The target is the MoaF-like domain-containing protein of Flavobacterium kingsejongi.

Target sequence: MGMKNYALISALSFAFLVSCQQKQEPKEAKAVTALTKPIVLSGKKIHYDYGDSQYEVTVKNDTLLRWESLSGTSKGTTGEERYYRQDIAPGIIFISWIEKDGLGVSQVVNWNTHVVNSYLRIKNEIIPISGTVTEVQ

Starting nanobody, numbered sequentially along its chain: DVQLVESGGGLVQPGGSLRLSCAASESADLEQRMAWYRQGPGEQRELVAVISYGSMTIYADSVKGRFTISRDNAKNMVYLLMSNLRPEDTAVYYCNRYDEDPWGQGTQVTVSS

All structures and outcomes here are computed rather than measured, so real binding may differ.

## M56→F

Does M56→F make the nanobody a weaker binder of the target?

No, predicted binding is about the same, and M56 stays. This CDR2 methionine rests against the target's Y50, Y55, L103 and L120. Phenylalanine keeps those neighbours and also reaches I129, so this hydrophobic patch seems to accept a ring without rewarding it.

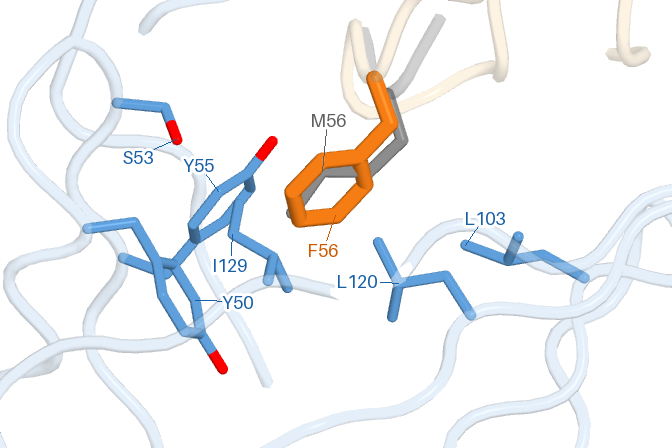
M56→F near target Y55, L103, L120 and I129, with the old side chain gray, the new one orange and target residues blue. Only one of the repeated predictions is pictured each time, with dashes for its possible hydrogen bonds; the discussion ignores those that don't recur across predictions.

## M56→I

Does M56→I push affinity up or down?

Neither way, the prediction suggests, and methionine is kept. The shorter, branched isoleucine still meets target Y55 and L120 but gives up Y50 and L103. The exact shape of the hydrophobic side chain appears to matter little here.

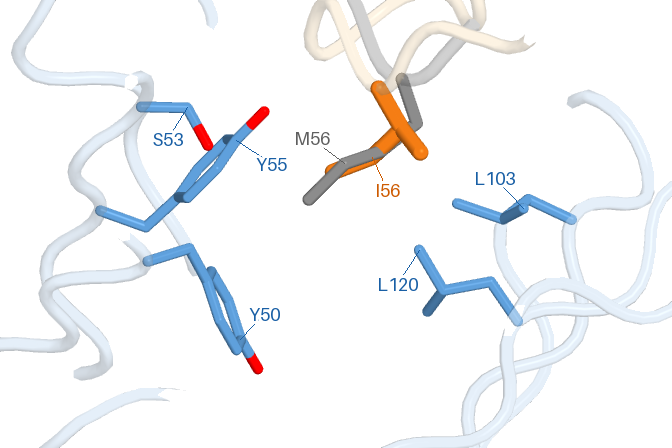
M56→I with target Y50, Y55, L103 and L120.

## S52→F

What is the verdict on S52→F: tighter, looser or the same?

Looser, as modelled, so serine remains. In CDR2, S52 only grazes target D101 and L103. The mutant cannot be placed reliably on the target, but a plausible explanation is that a phenyl ring needs more room than this site offers.

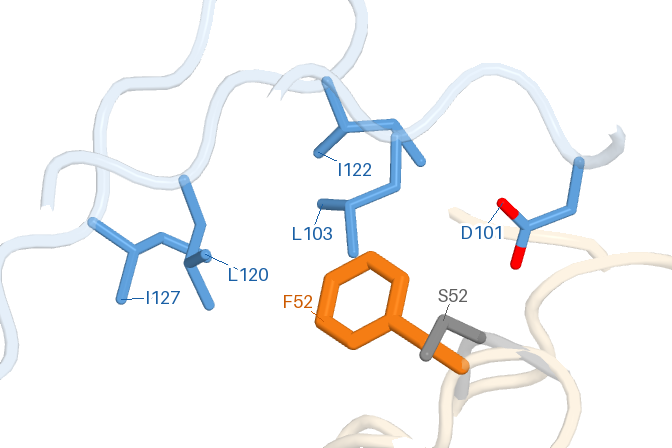
S52→F with target D101, L103 and I122.

## Y53→T

How does Y53→T affect binding?

Very unfavourably: predicted binding drops sharply, and the mutation is discarded. The CDR2 tyrosine lies against target T77, and its backbone hydrogen-bonds to target D101. No dependable arrangement emerges for the mutant. Threonine has the same backbone groups, so the loss of the broad ring is a likely cause.

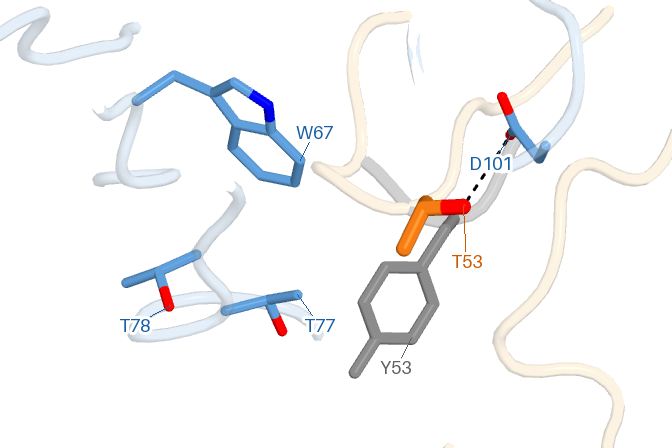
Y53→T with target W67, T77 and D101.

## Q32→R

Can the Q32→R mutant out-bind the best design so far?

No, it is predicted to fall far short, and Q32 stays. This CDR1 glutamine brushes target D101. Arginine might seem a natural partner for an aspartate, but the modelled complex is too uncertain to show a salt bridge or to explain the loss.

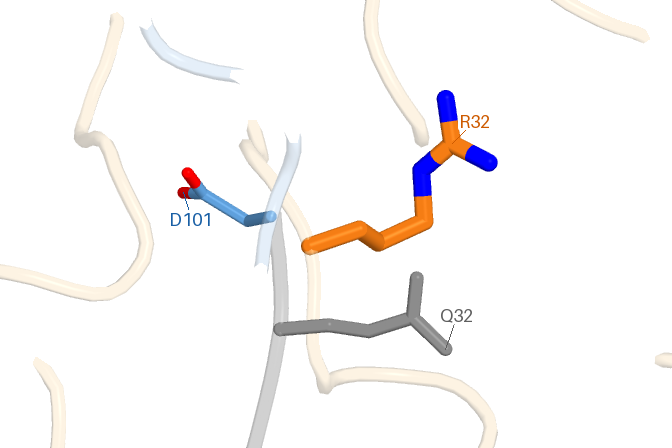
Q32→R beside target D101.

## Q32→Y + Y98→V

Does Q32→Y + Y98→V weaken binding?

Yes, predicted binding is much weaker, and the pair is dropped. Beforehand, Q32 has only a glancing contact with target D101, while Y98 in CDR3 leans on target I122 and K123. Valine offers less surface than tyrosine, but with no trustworthy structure and both mutations made together, this mutant alone cannot assign the blame.

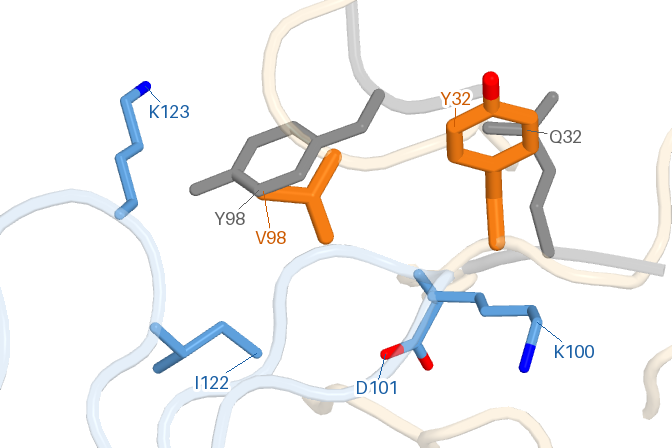
Q32→Y + Y98→V with target K100, D101, I122 and K123.

## Y53→R + D99→H

Which way does Y53→R + D99→H move affinity?

Far down, by the prediction, so the starting design stands. The mutant replaces the ring against target T77 with a flexible, charged chain, and removes a CDR3 carboxylate at the edge of target K123. Either change could hurt, and the new contacts are too uncertain to separate them.

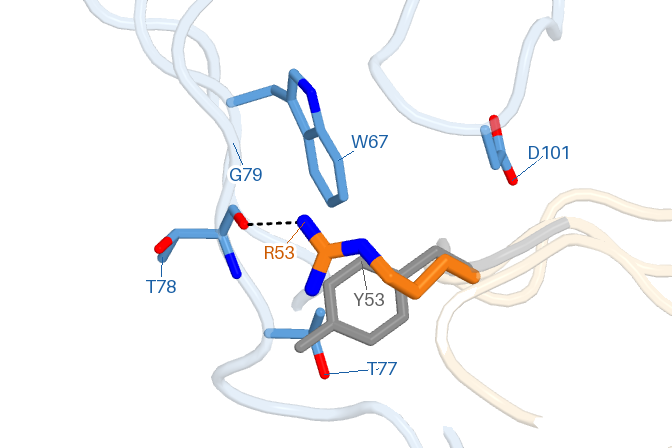
Y53→R with target W67, T77 and D101.

## Y53→H

Is binding tighter, looser or the same with Y53→H?

It is computed to be looser, and tyrosine is retained. Whether histidine preserves the contacts with target T77 and D101 is unclear, since the mutant has no reliable placement. It costs less than threonine does, which fits a preference for a large, fairly nonpolar ring.

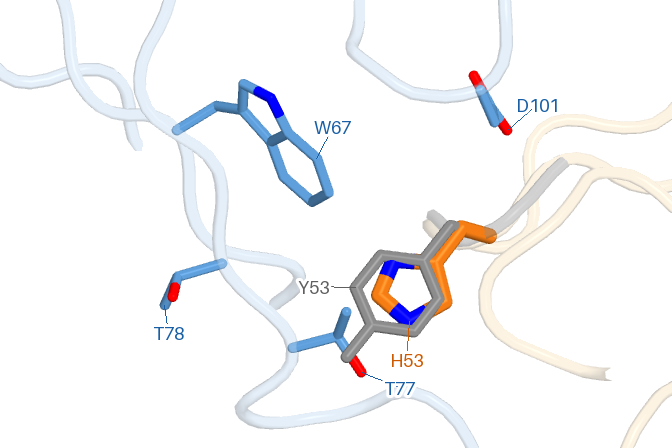
Y53→H with target W67, T77 and D101.

## Q32→Y

What effect does Q32→Y have on its own?

A favourable one: predicted binding improves, making this the best design so far. Tyrosine settles against target D101, which glutamine only skims, and the binder's Y53 gains contact with target W67. The flat ring probably covers this surface better. The result also points to Y98→V as the damaging half of the earlier pair.

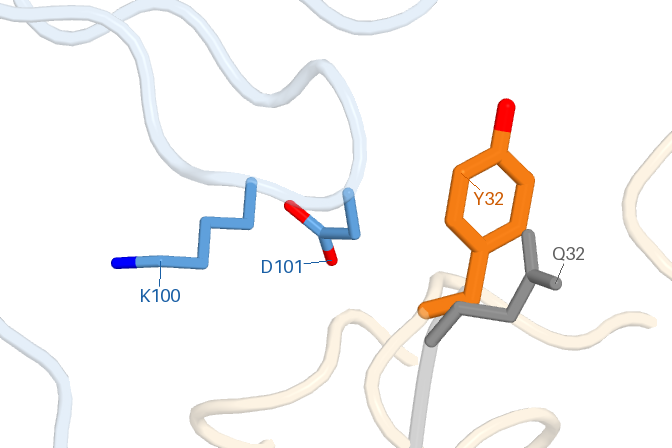
Q32→Y with target K100 and D101.

## Y32→H

Can the Y32→H mutant out-bind the best design so far?

No, it falls short in the prediction, so Y32 stays. Tyrosine's close contact with target D101 dwindles to a faint one. Being aromatic is apparently not enough, perhaps because histidine's smaller ring lacks the reach.

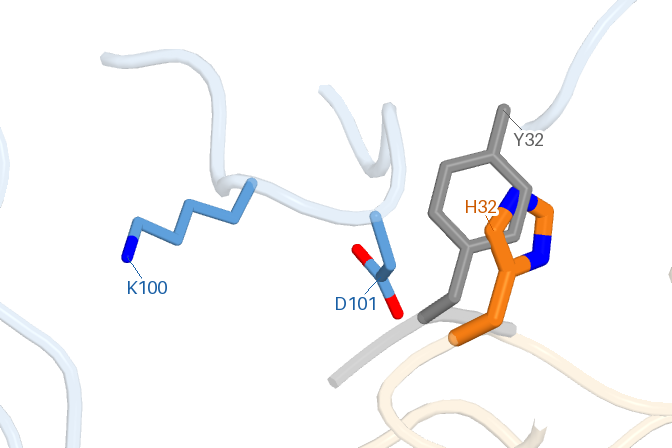
Y32→H with target K100 and D101.

## S55→G

Does S55→G make the nanobody a weaker binder?

No, it is predicted to be a stronger one, and G55 is carried forward. The CDR2 serine hydrogen-bonds to target S74, whereas glycine scarcely meets target Y55 and S74. These contacts do not explain the gain. Glycine may let the loop turn more comfortably, and a hydrogen bond that competes with water can be worth little.

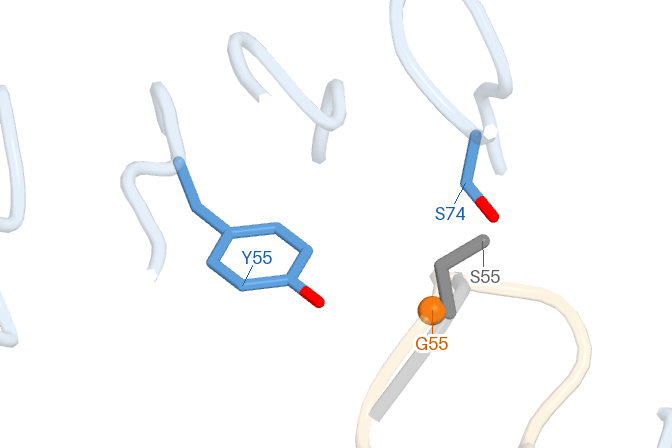
S55→G with target Y55 and S74.

## S52→T

Does S52→T raise or lower affinity?

It raises the predicted affinity, and T52 joins the best design so far. Serine sits at the fringe of target D101, L103 and I122, while threonine presses against L103. The gain comes even though the binder's R33 loses its packing against target K123. An added methyl group seems to fill a gap too small for phenylalanine.

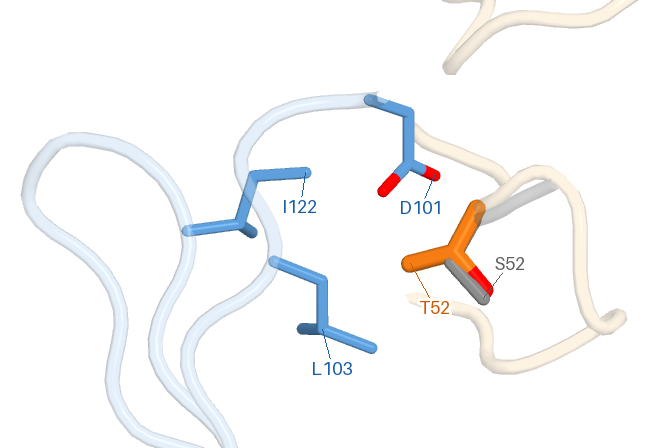
S52→T with target D101, L103 and I122.

## Y32→M

What is the verdict on Y32→M: tighter, looser or the same?

Looser, as computed, and tyrosine is kept. Methionine makes only slight contact with target K100 and D101, in place of the ring's snug fit against D101. A flexible hydrophobic chain appears to be a poor substitute for a broad, rigid face.

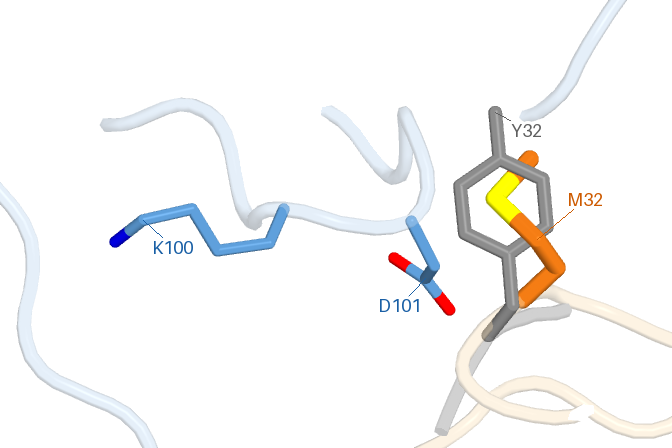
Y32→M with target K100 and D101.

## Y53→F + G54→N

How does binding respond to Y53→F + G54→N?

Favourably: modelled binding improves, and both CDR2 mutations are kept. F53 preserves tyrosine's contacts with target T77 and D101, including the backbone hydrogen bond. It also engages target W67, which Y53 at this stage no longer does.

N54 retains glycine's backbone hydrogen bond to target Y55, adds side-chain hydrogen bonds to target Y55 and E99, and nestles against Y55 and W67. An amide suits such partners because it both donates and accepts hydrogen bonds. Neither mutation is tested alone, however, so the credit belongs to the pair.

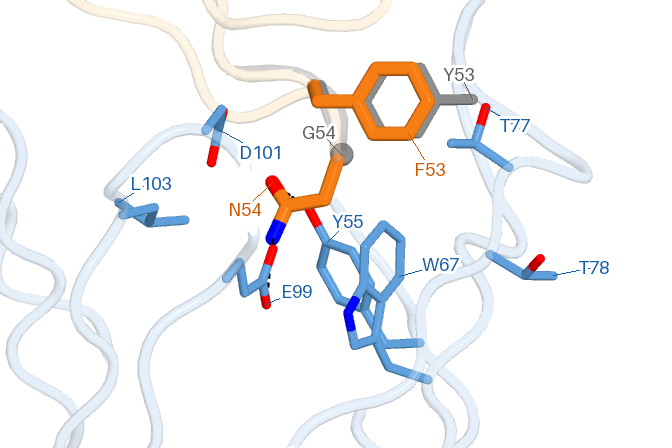
Y53→F + G54→N with target Y55, W67, T77, E99 and D101.

## F53→Y + Y98→E

Can the F53→Y + Y98→E mutant out-bind the best design so far?

No, it is expected to bind far more weakly, and neither mutation is adopted. Y53 makes the same contacts as F53. Glutamate, though, loses Y98's hold on target I122 and hardly reaches K123, despite their opposite charges.

Elsewhere, the binder's I58 gains contact with target I122, its M56 loses target I127, and its R33 is no longer close to the like charge of target K123. Losing the ring at 98 is the likelier cause of the drop, in keeping with the valine mutant, although this pair does not isolate it.

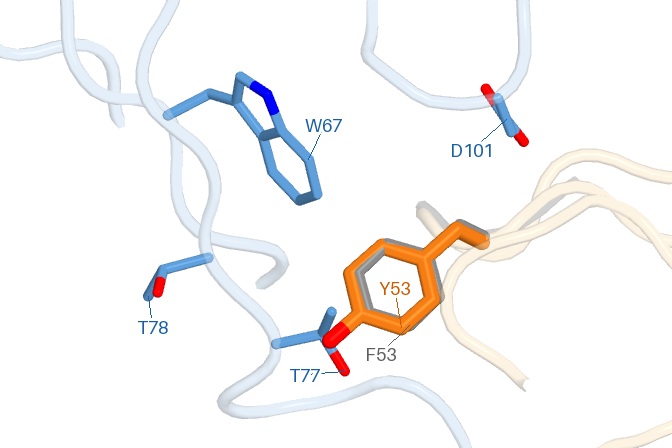
F53→Y with target W67, T77 and D101.

## Y32→K

Does Y32→K weaken binding?

Yes, greatly, according to the prediction, so Y32 remains. Lysine only brushes target D101, where tyrosine lies close. The binder's R33 also loses its hydrogen bond to the D101 backbone, and its M56 parts from target I127. As arginine fares badly here too, a positive charge next to R33 may unsettle this part of the interface.

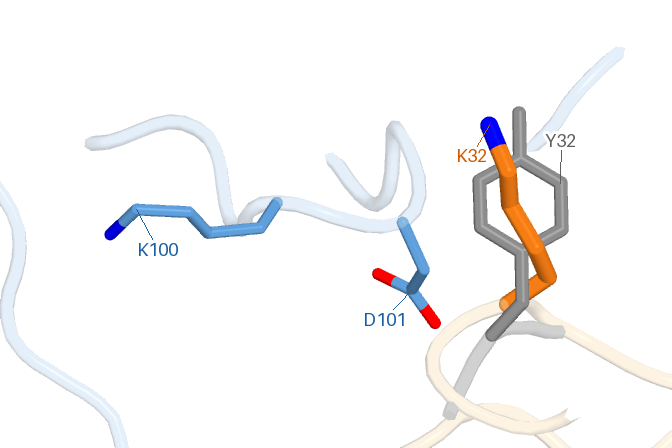
Y32→K with target K100 and D101.

## What the target wants

The best design overall carries Q32→Y + S52→T + Y53→F + G54→N + S55→G. It is predicted to bind far better than the starting nanobody, with a confidently modelled interface.

Final sequence: DVQLVESGGGLVQPGGSLRLSCAASESADLEYRMAWYRQGPGEQRELVAVITFNGMTIYADSVKGRFTISRDNAKNMVYLLMSNLRPEDTAVYYCNRYDEDPWGQGTQVTVSS

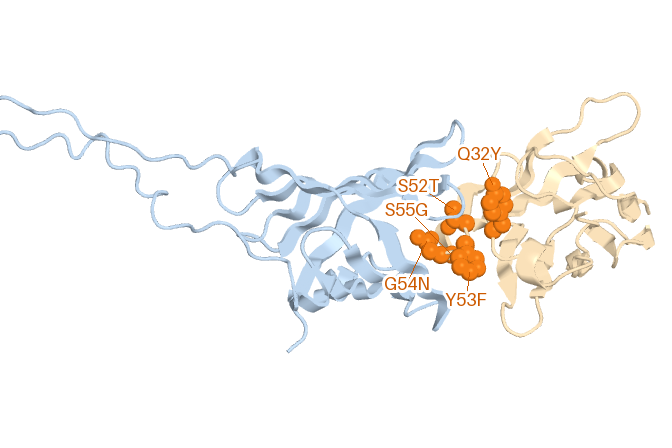
The whole final complex, with the target pale blue, the binder pale orange and side chains that differ from the start as orange spheres.

The predictions favor an interface centred on the binder's CDR2. It does best with a small, branched threonine at 52 against target L103, and glycine at 55. Between them, a large aromatic ring at 53 paired with asparagine at 54 covers target Y55, W67 and T77 and supplies hydrogen bonds to Y55, E99 and D101. Position 56 faces a hydrophobic patch and accepts methionine, phenylalanine or isoleucine about equally.

Outside that loop, the predictions favor tyrosine at 32 against target D101, and tyrosine at 98 against target I122 and K123. The binder's R33 meets target D101 and I122, its I58 meets E125 and I127, and its framework S70, R71 and N73 reach target T73 or T77, though none of these positions is varied.

The predictions argue against a positive charge at binder position 32, a bulky ring at 52, smaller polar side chains at 53 and, probably, removing the ring at 98. Near the target's D101 and K123, they favor a well-fitting aromatic surface over a side chain that simply offers the opposite charge.